# Antibody Fv variants against the ALOX15 PLAT domain

The target is the PLAT domain of polyunsaturated fatty acid lipoxygenase ALOX15 from Pongo abelii: GLYRIRVSTGASLYAGSNNQVQLWLVGQHGEAALGTRLWPARGKETELKVEVPEYLGPLLFVKLRKRHLLTDDAWFCNWISVQGPGAGDEVRFPCYRWVEGNGVLSLPEGTGR

The starting Fv, numbered sequentially along each chain: VH: QVQLQESGPGLVKPSETLSLTCTVSGFSGSKYYDHWVRQAPGKGLEWLGVIDSKGKPSYNTPFTSRLTISVDTSKNQFSLKLSSVTAADTAVYYCARVYPLKSEHWGQGTLVTVSS VL: EIVLTQSPDFQSVTPKEKVTITCRASQSVGGDLHWYQQKPDQSPKLLIKHANILDSGIPSRFSGSGSGTDFTLTINSLEAEDAATYYCQQTGTDEPTFGQGTKLEIK

Modelled complex:
């Protein structure tokens, strides 16, 4: 199904990054790497609409990875929001930290409504 | 290793333009932001503005009509111009380069006096 | 504009005492609050970045804490060389501001 993903970058002076960010959706029944990459801009919500053919079930985690080849450009991520194919299934994954280096960071669901 | 040095006239007449240059040596490959900060005698620090490595500036709001910050990447320099100065603009002016979450480097400061 | 209010403005302290300086922001700045030390006729020197990260080469007697609007700089065992003026700075918006400063003197 089609997922709508919003990535919120901090509004602080240094928050954005010129590095590429990759996302994964992790559900109860599966995990999917999103094919779309993004470059987070300061003070913006970046929206992605991505077709995910796998059945994931209810989402548990989002994984993210910021990558650099030459310059590690730290990124302050507020949160990632994911709305699944069904209306009203928006889930927020809080981050509220600096993302540095090339590692994978897992963000558990933080607003269970 | 990264070093910054302010340069420019130490005396400026009222109503004229204060012009300073910061020369940077000892490069790093990390993303950086170049700031101007001033300090009036006996007073606290006042942030004036910043310019990123792409040349996009941001200014302290009261200064937006008088202040221009610019870069010259070929000379590894960034500059400050403050127009229509008064005695209230007398201060030590500092330049600084910030590599976020990594390092921060300040010039030694240069006193600019606004006087007839 | 985010106003940073430091407390106290001035403090006379005895060596080896614990010193606490506070900085209160008029609006949340998240963790984007930094502490600087400035000695007479010198440039400001970064001590603590992003609320609680000690800058390279800064003695471990310095520490920072807080988030949002209330922040604290702590010097756990004051040394004579720590006599200086201390400033907080926020970069939580694209218009950074400094606190008014806290002057520490040695008794």
């Amino acid at each position: 199904g089609l997922y709508r993903i919003r990535v919120s970058t901090g509004a602080s002076l240094y928050a954005g990054s010129n590095n590429q960010v990759q996302l994964w959706l992790v559900g109860q029944h599966g995990e999917a790497a999103l094919g779309t990459r993004l470059w987070p801009a300061r003070g913006k919500e970046t929206e992605l609409k991505v077709e995910v053919p796998e059945y994931l079930g209810p989402l548990l985690f989002v994984k993210l990875r910021k990558r650099h080849l030459l310059t590690d450009d730290a990124w302050f991520c507020n949160w990632i929001s994911v709305q699944g194919p069904g209306a009203g299934d928006e889930v927020r994954f809080p981050c509220y930290r600096w993302v540095e280096g090339n590692g994978v960071l897992s963000l558990p669901e933080g607003t269970g409504r | 290793q990264v070093q910054l040095q302010e340069s420019g006239p130490g005396l400026v007449k009222p109503s004229e333009t204060l012009s300073l240059t910061c020369t940077v040596s000892g490069f790093s490959g990390s993303k950086y932001y170049d700031h101007w900060v001033r300090q009036a005698p006996g007073k606290g620090l006042e942030w004036l503005g910043v310019i990123d490595s792409k040349g996009k500036p941001s200014y302290n709001t009261p200064f937006t009509s008088r202040l221009t910050i610019s870069v010259d990447t070929s000379k590894n320099q960034f500059s400050l111009k403050l127009s229509s100065v008064t005695a209230a603009d007398t201060a030590v002016y500092y330049c600084a380069r910030v590599y976020p979450l990594k390092s921060e480097h300040w010039g030694q400061g240069t006193l600019v006096t606004v006087s007839s | 504009e985010i106003v940073l209010t430091q407390s106290p403005d001035f403090q006379s302290v005895t060596p080896k005492e614990k010193v606490t300086i506070t900085c209160r922001a008029s609006q949340s700045v998240g963790g984007d609050l930094h502490w600087y030390q400035q000695k007479p006729d010198q440039s400001p020197k970064l001590l603590i970045k992003h609320a609680n990260i000690l800058d390279s080469g800064i003695p471990s007697r310095f520490s920072g804490s807080g988030s949002g609007t209330d922040f604290t700089l702590t010097i756990n065992s004051l040394e004579a060389e720590d006599a200086a003026t201390y400033y907080c700075q926020q970069t939580g918006t694209d218009e950074p501001t400094f606190g008014q400063g806290t002057k520490l003197e040695i008794k």

None of these antibodies has been made or assayed; all structures and binding effects are predictions.

## CDR-H1 and the CDR3 loops

The first mutant combines VH Tyr33Phe and VH Leu101Met. The original contacts are unknown, since the starting Fv cannot be placed reliably on the target. Predicted affinity increases, and this mutant becomes the reference on which further mutations are made. VH Phe33 lies against target Leu13 and Tyr14, and VH Met101 against target Ala74, Trp98 and Glu100. Flexible methionine may fit there better than branched leucine, but its effect is not isolated.

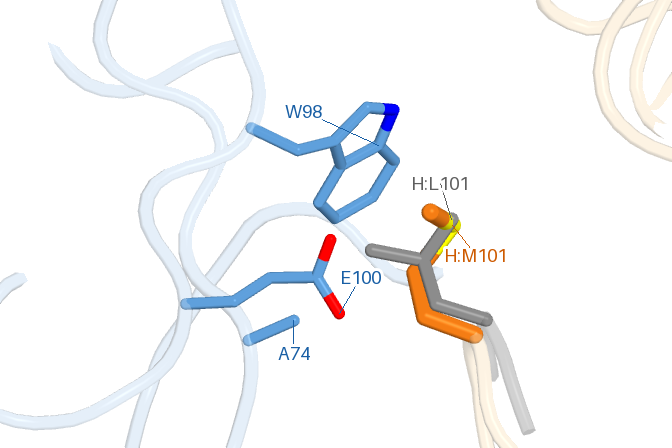
VH Leu101Met, with the old side chain gray, the new one orange, and target Ala74, Trp98 and Glu100 blue. The close-ups each come from a single predicted structure, whose polar contacts are dashed; the text counts only contacts that most of the models share.

VH Pro100Trp replaces a proline resting on target Tyr14. Were the reference to take it on, the expected result would be a large loss of binding. No dependable complex emerges, perhaps because the indole is too bulky or the loop needs proline's rigidity.

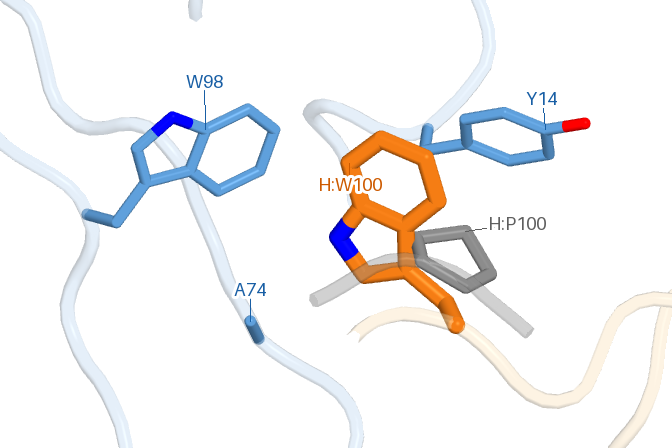
VH Pro100Trp with target Tyr14, Ala74 and Trp98.

VL Thr91Leu alters a residue that touches target Tyr14 and shares a main-chain hydrogen bond with target Leu13. The mutation is computed to be strongly affinity-reducing, and the binding mode becomes uncertain. Leucine keeps the same backbone groups, so its larger, nonpolar side chain is the likely obstacle.

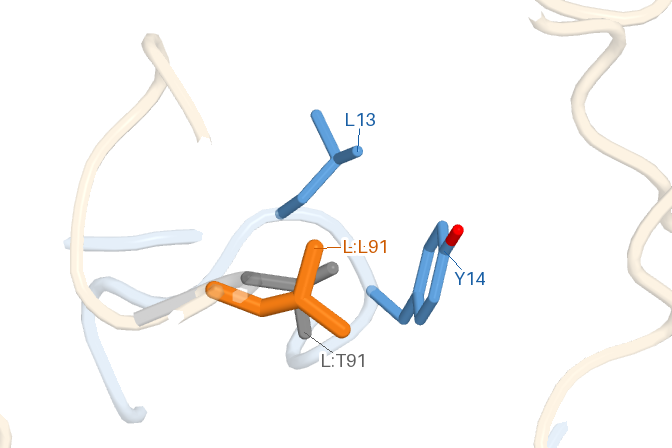
VL Thr91Leu with target Leu13 and Tyr14.

## CDR-H1 and target Thr71

VH Gly29Thr and VH Lys54Tyr replace a glycine grazing target Thr71 and a lysine hydrogen-bonded to target Asn18. The predicted outlook is roughly neutral, and the reference stays. VH Thr29 hydrogen-bonds to target Thr71 and the backbone of target Leu70, while VH Tyr54 keeps the bond to target Asn18 and leans against it. However, VH Lys31 loses its bonds to the target backbone at Tyr14 and Ala74, possibly cancelling the gains.

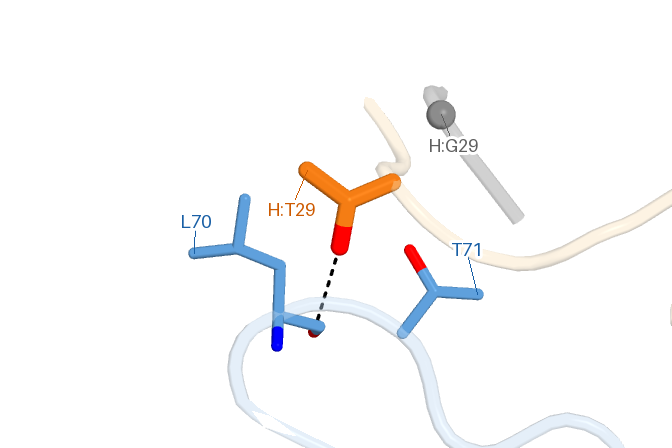
VH Gly29Thr with target Leu70 and Thr71.

VH Gly29Ser changes the same glycine, while VH Phe33Tyr adds a hydroxyl to the ring against target Leu13 and Tyr14. This mutant is modelled as looser than the reference. VH Ser29 hydrogen-bonds to target Thr71, but VH Tyr33 meets only target Tyr14. VH Lys31 again loses those backbone bonds, and VH Met101 leaves target Glu100. These losses may outweigh the new contacts, though neither mutation can be blamed alone.

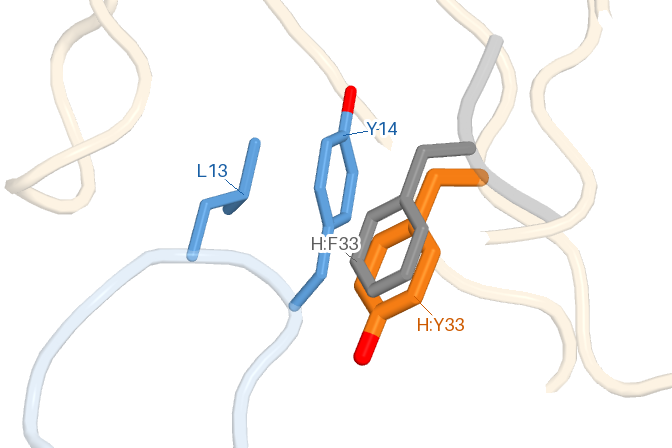
VH Phe33Tyr with target Leu13 and Tyr14.

## Target Asp72 and Asp73

VH Lys102His and VL Thr93Tyr replace a lysine salt-bridged to target Asp72 and a threonine brushing target Leu13. So edited, the Fv is predicted to bind far less strongly. Its contacts are unresolved, but losing positive charge beside an aspartate is a plausible cause.

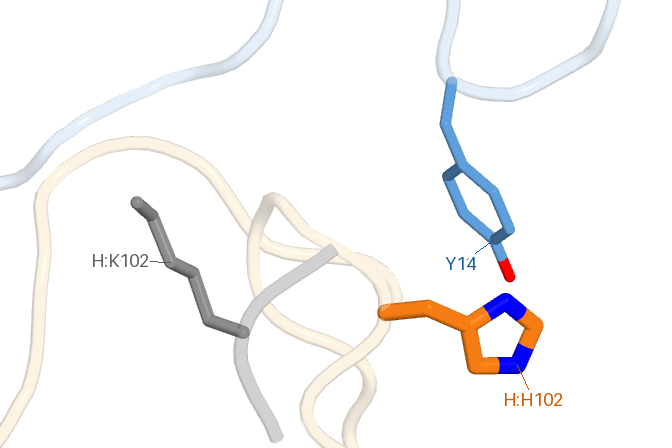
VH Lys102His with target Tyr14, the old binder superimposed on the new pose.

VH Lys31Asn comes with VH Lys102Asn, which changes that same lysine. VH Lys31 forms a salt bridge with target Asp73 and hydrogen-bonds to the target backbone at Tyr14, Gly16 and Ala74. Computed affinity decreases. VH Asn31 still touches target Asp73, whereas VH Asn102 finds no lasting partner. New hydrogen bonds from VH Ser30 apparently cannot make up for the salt bridges.

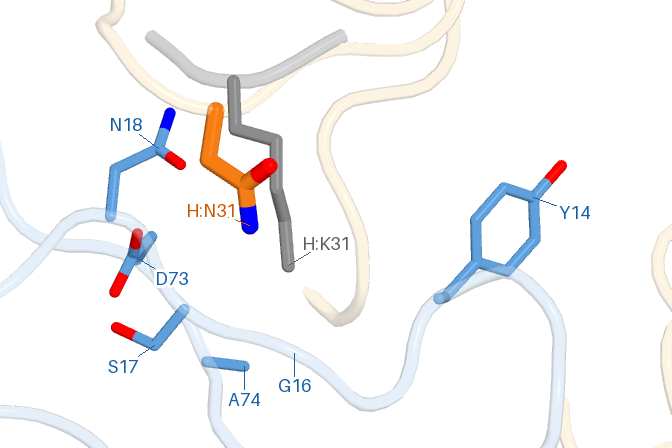
VH Lys31Asn with target Tyr14, Gly16, Ser17, Asn18, Asp73 and Ala74.

The next mutant carries VH Lys31Arg, VL Asp32Tyr and VL Thr93Tyr. The old residues respectively pair with target Asp73, hydrogen-bond to target Ser12 and skim target Leu13. Adopting these mutations would bring a predicted loss of binding. The Fv has no clear placement; since arginine preserves the charge, its shape or either tyrosine substitution may be responsible.

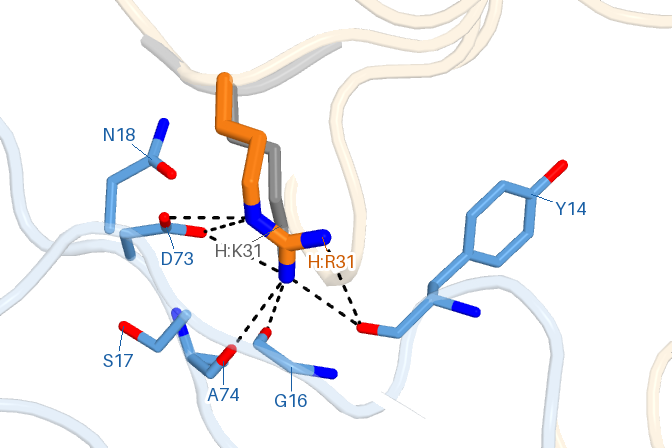
VH Lys31Arg with target Tyr14, Gly16, Ser17, Asn18, Asp73 and Ala74.

VH Lys31Asn, Met101Tyr and Lys102Phe replace both aspartate-pairing lysines and the methionine against target Trp98. The combination is predicted to be strongly affinity-reducing. No trustworthy pose remains, which may reflect the lost charges, aromatic crowding in CDR-H3, or both.

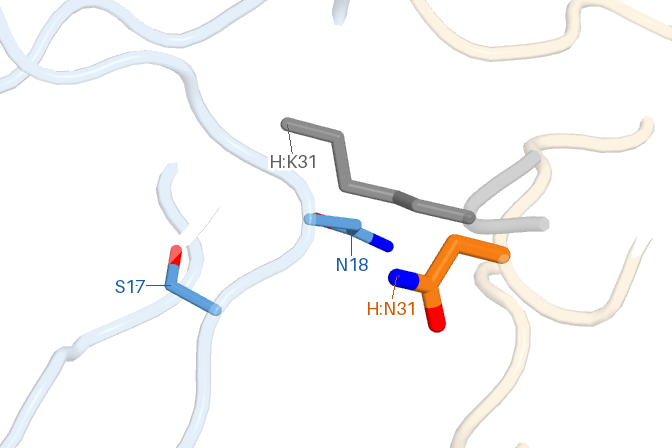
VH Lys31Asn with target Ser17 and Asn18, the old binder superimposed on the new pose.

## Around target Leu13, Tyr14 and Arg42

VH Phe33Tyr, Met101Pro and Ser103Gly change the ring on target Leu13 and Tyr14, the methionine on target Trp98, and a serine without a stable contact. The modelled outlook is strongly negative. The complex is poorly defined, perhaps because proline and glycine reshape the CDR-H3 backbone.

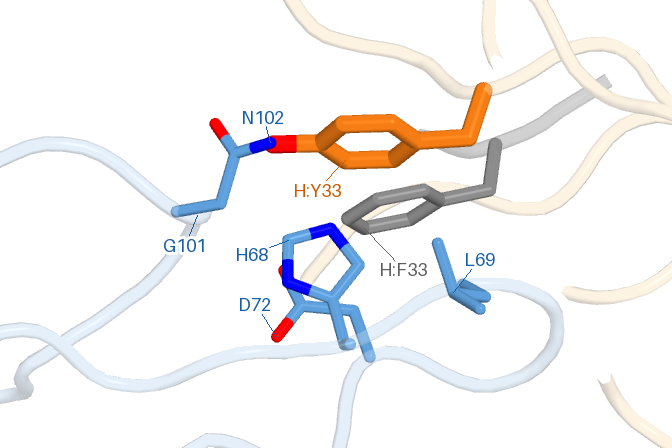
VH Phe33Tyr with target His68, Leu69, Asp72, Gly101 and Asn102, the old binder superimposed on the new pose.

VL Asp94Lys reverses the charge of a residue salt-bridged to target Arg42. Binding is expected to be looser than in the reference. The lysine only grazes target Leu13 and Arg42, and exchanging attraction for repulsion probably explains the drop.

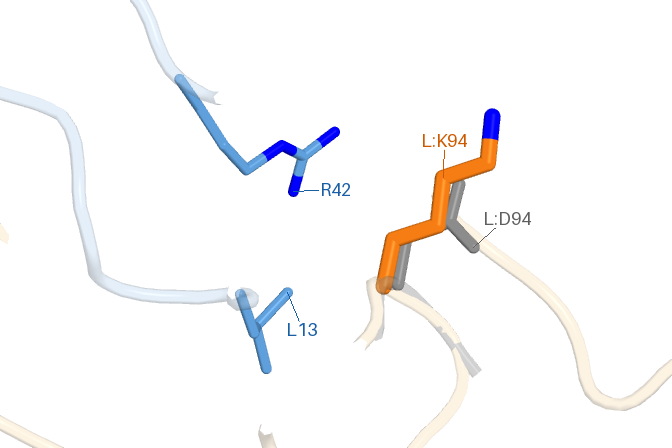
VL Asp94Lys with target Leu13 and Arg42.

VH Asp52Glu, VL Gly92Ala and VL Asp94Thr change an aspartate with no lasting target contact, a glycine skimming target Ala11 and Ser12, and the partner of target Arg42. With them the Fv is predicted to bind more strongly, and all three enter the reference. VH Glu52 takes over the salt bridge, presumably through its longer reach. VL Thr94 nestles against target Leu13 and Arg42, while VL Ala92 stays peripheral. This division of labour may explain the gain, even though VH Lys31 loses its bonds to target Tyr14 and Ala74.

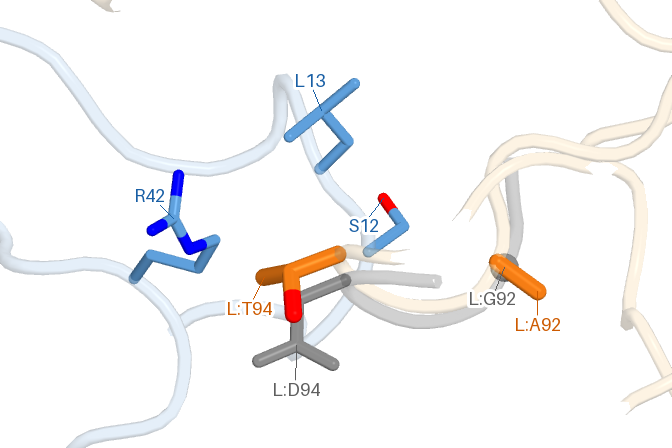
VL Asp94Thr and VL Gly92Ala with target Ser12, Leu13 and Arg42.

VH Phe33Tyr now comes alone, at the ring touching target Leu13 and Tyr14. Predicted affinity increases, and the reference takes back the starting tyrosine. It contacts only target Tyr14, and VL Asp32 eases away from target Ser12, so the contacts do not explain the gain. The earlier mutants containing this mutation had other changes and a different background, making them poor guides to its effect here.

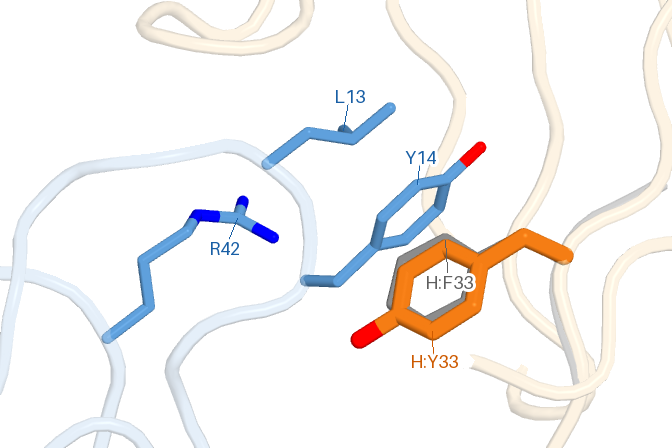
VH Phe33Tyr with target Leu13, Tyr14 and Arg42.

## CDR-H3 and its neighbouring loops

VH Pro100Leu, VL Asp32Asn and VL Ala92Gln replace the proline on target Tyr14 and two residues lightly touching target Ser12. Taking them on would cause a large computed loss of binding. No reliable pose is found, echoing VH Pro100Trp and suggesting that the proline matters, though the VL mutations may contribute.

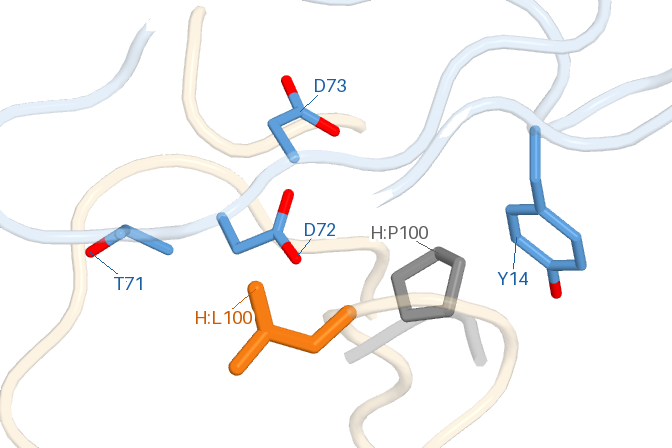
VH Pro100Leu with target Tyr14, Thr71, Asp72 and Asp73.

VH Glu52Asp, VH Tyr99Lys and VL Ala92Gly change the partner of target Arg42, a tyrosine lying on target Thr71 and Asp72, and the peripheral alanine. The tyrosine also hydrogen-bonds to the backbone of target Asp72. The set is modelled as strongly affinity-reducing. VH Asp52 loses the salt bridge, and VH Lys99 merely brushes target Thr71. Aspartate is probably too short, and lysine a poor substitute for a broad ring.

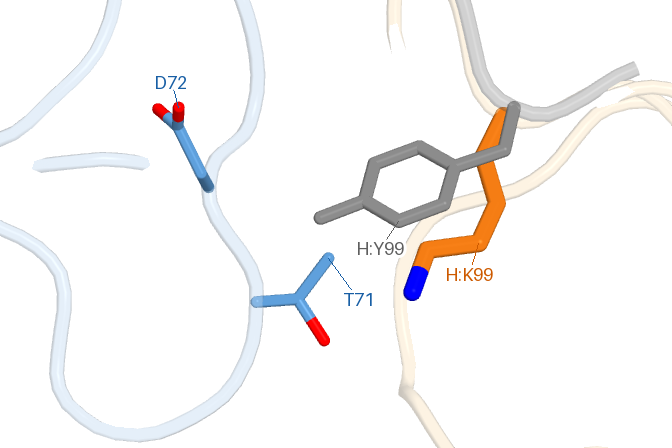
VH Tyr99Lys with target Thr71 and Asp72.

## The whole interface

The best design carries VH Asp52Glu, VH Leu101Met, VL Gly92Ala and VL Asp94Thr: VH: QVQLQESGPGLVKPSETLSLTCTVSGFSGSKYYDHWVRQAPGKGLEWLGVIESKGKPSYNTPFTSRLTISVDTSKNQFSLKLSSVTAADTAVYYCARVYPMKSEHWGQGTLVTVSS VL: EIVLTQSPDFQSVTPKEKVTITCRASQSVGGDLHWYQQKPDQSPKLLIKHANILDSGIPSRFSGSGSGTDFTLTINSLEAEDAATYYCQQTATTEPTFGQGTKLEIK

It is predicted to bind far better than the starting Fv, with moderate confidence in the modelled interface.

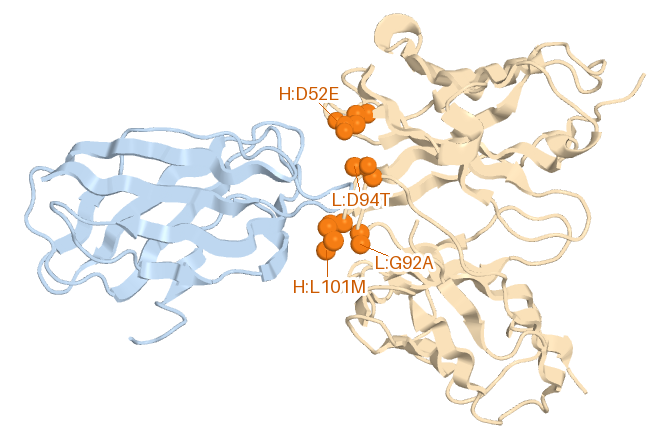
The final complex, with the target pale blue, the binder pale orange and side chains that differ from the start as orange spheres.

The predictions favor a close fit around target Leu13 and Tyr14. VH Tyr33, His35, Val98 and Pro100 and VL Thr91 surround the tyrosine, while compact VL Thr94 and Pro96 cover the leucine. They also favor aromatic VH Tyr99 against target Thr71 and Asp72, and flexible, hydrophobic VH Met101 beside target Trp98.

Around this core they favor complementary charges: VH Lys31 for target Asp73, VH Lys102 for target Asp72 and Glu100, and the longer acid VH Glu52 for target Arg42. They argue against bulk at VH 100 or VL 91 and against lysine at VL 94. On the weaker evidence of combined mutations, they also discourage replacing VH Lys31, Tyr99 or Lys102.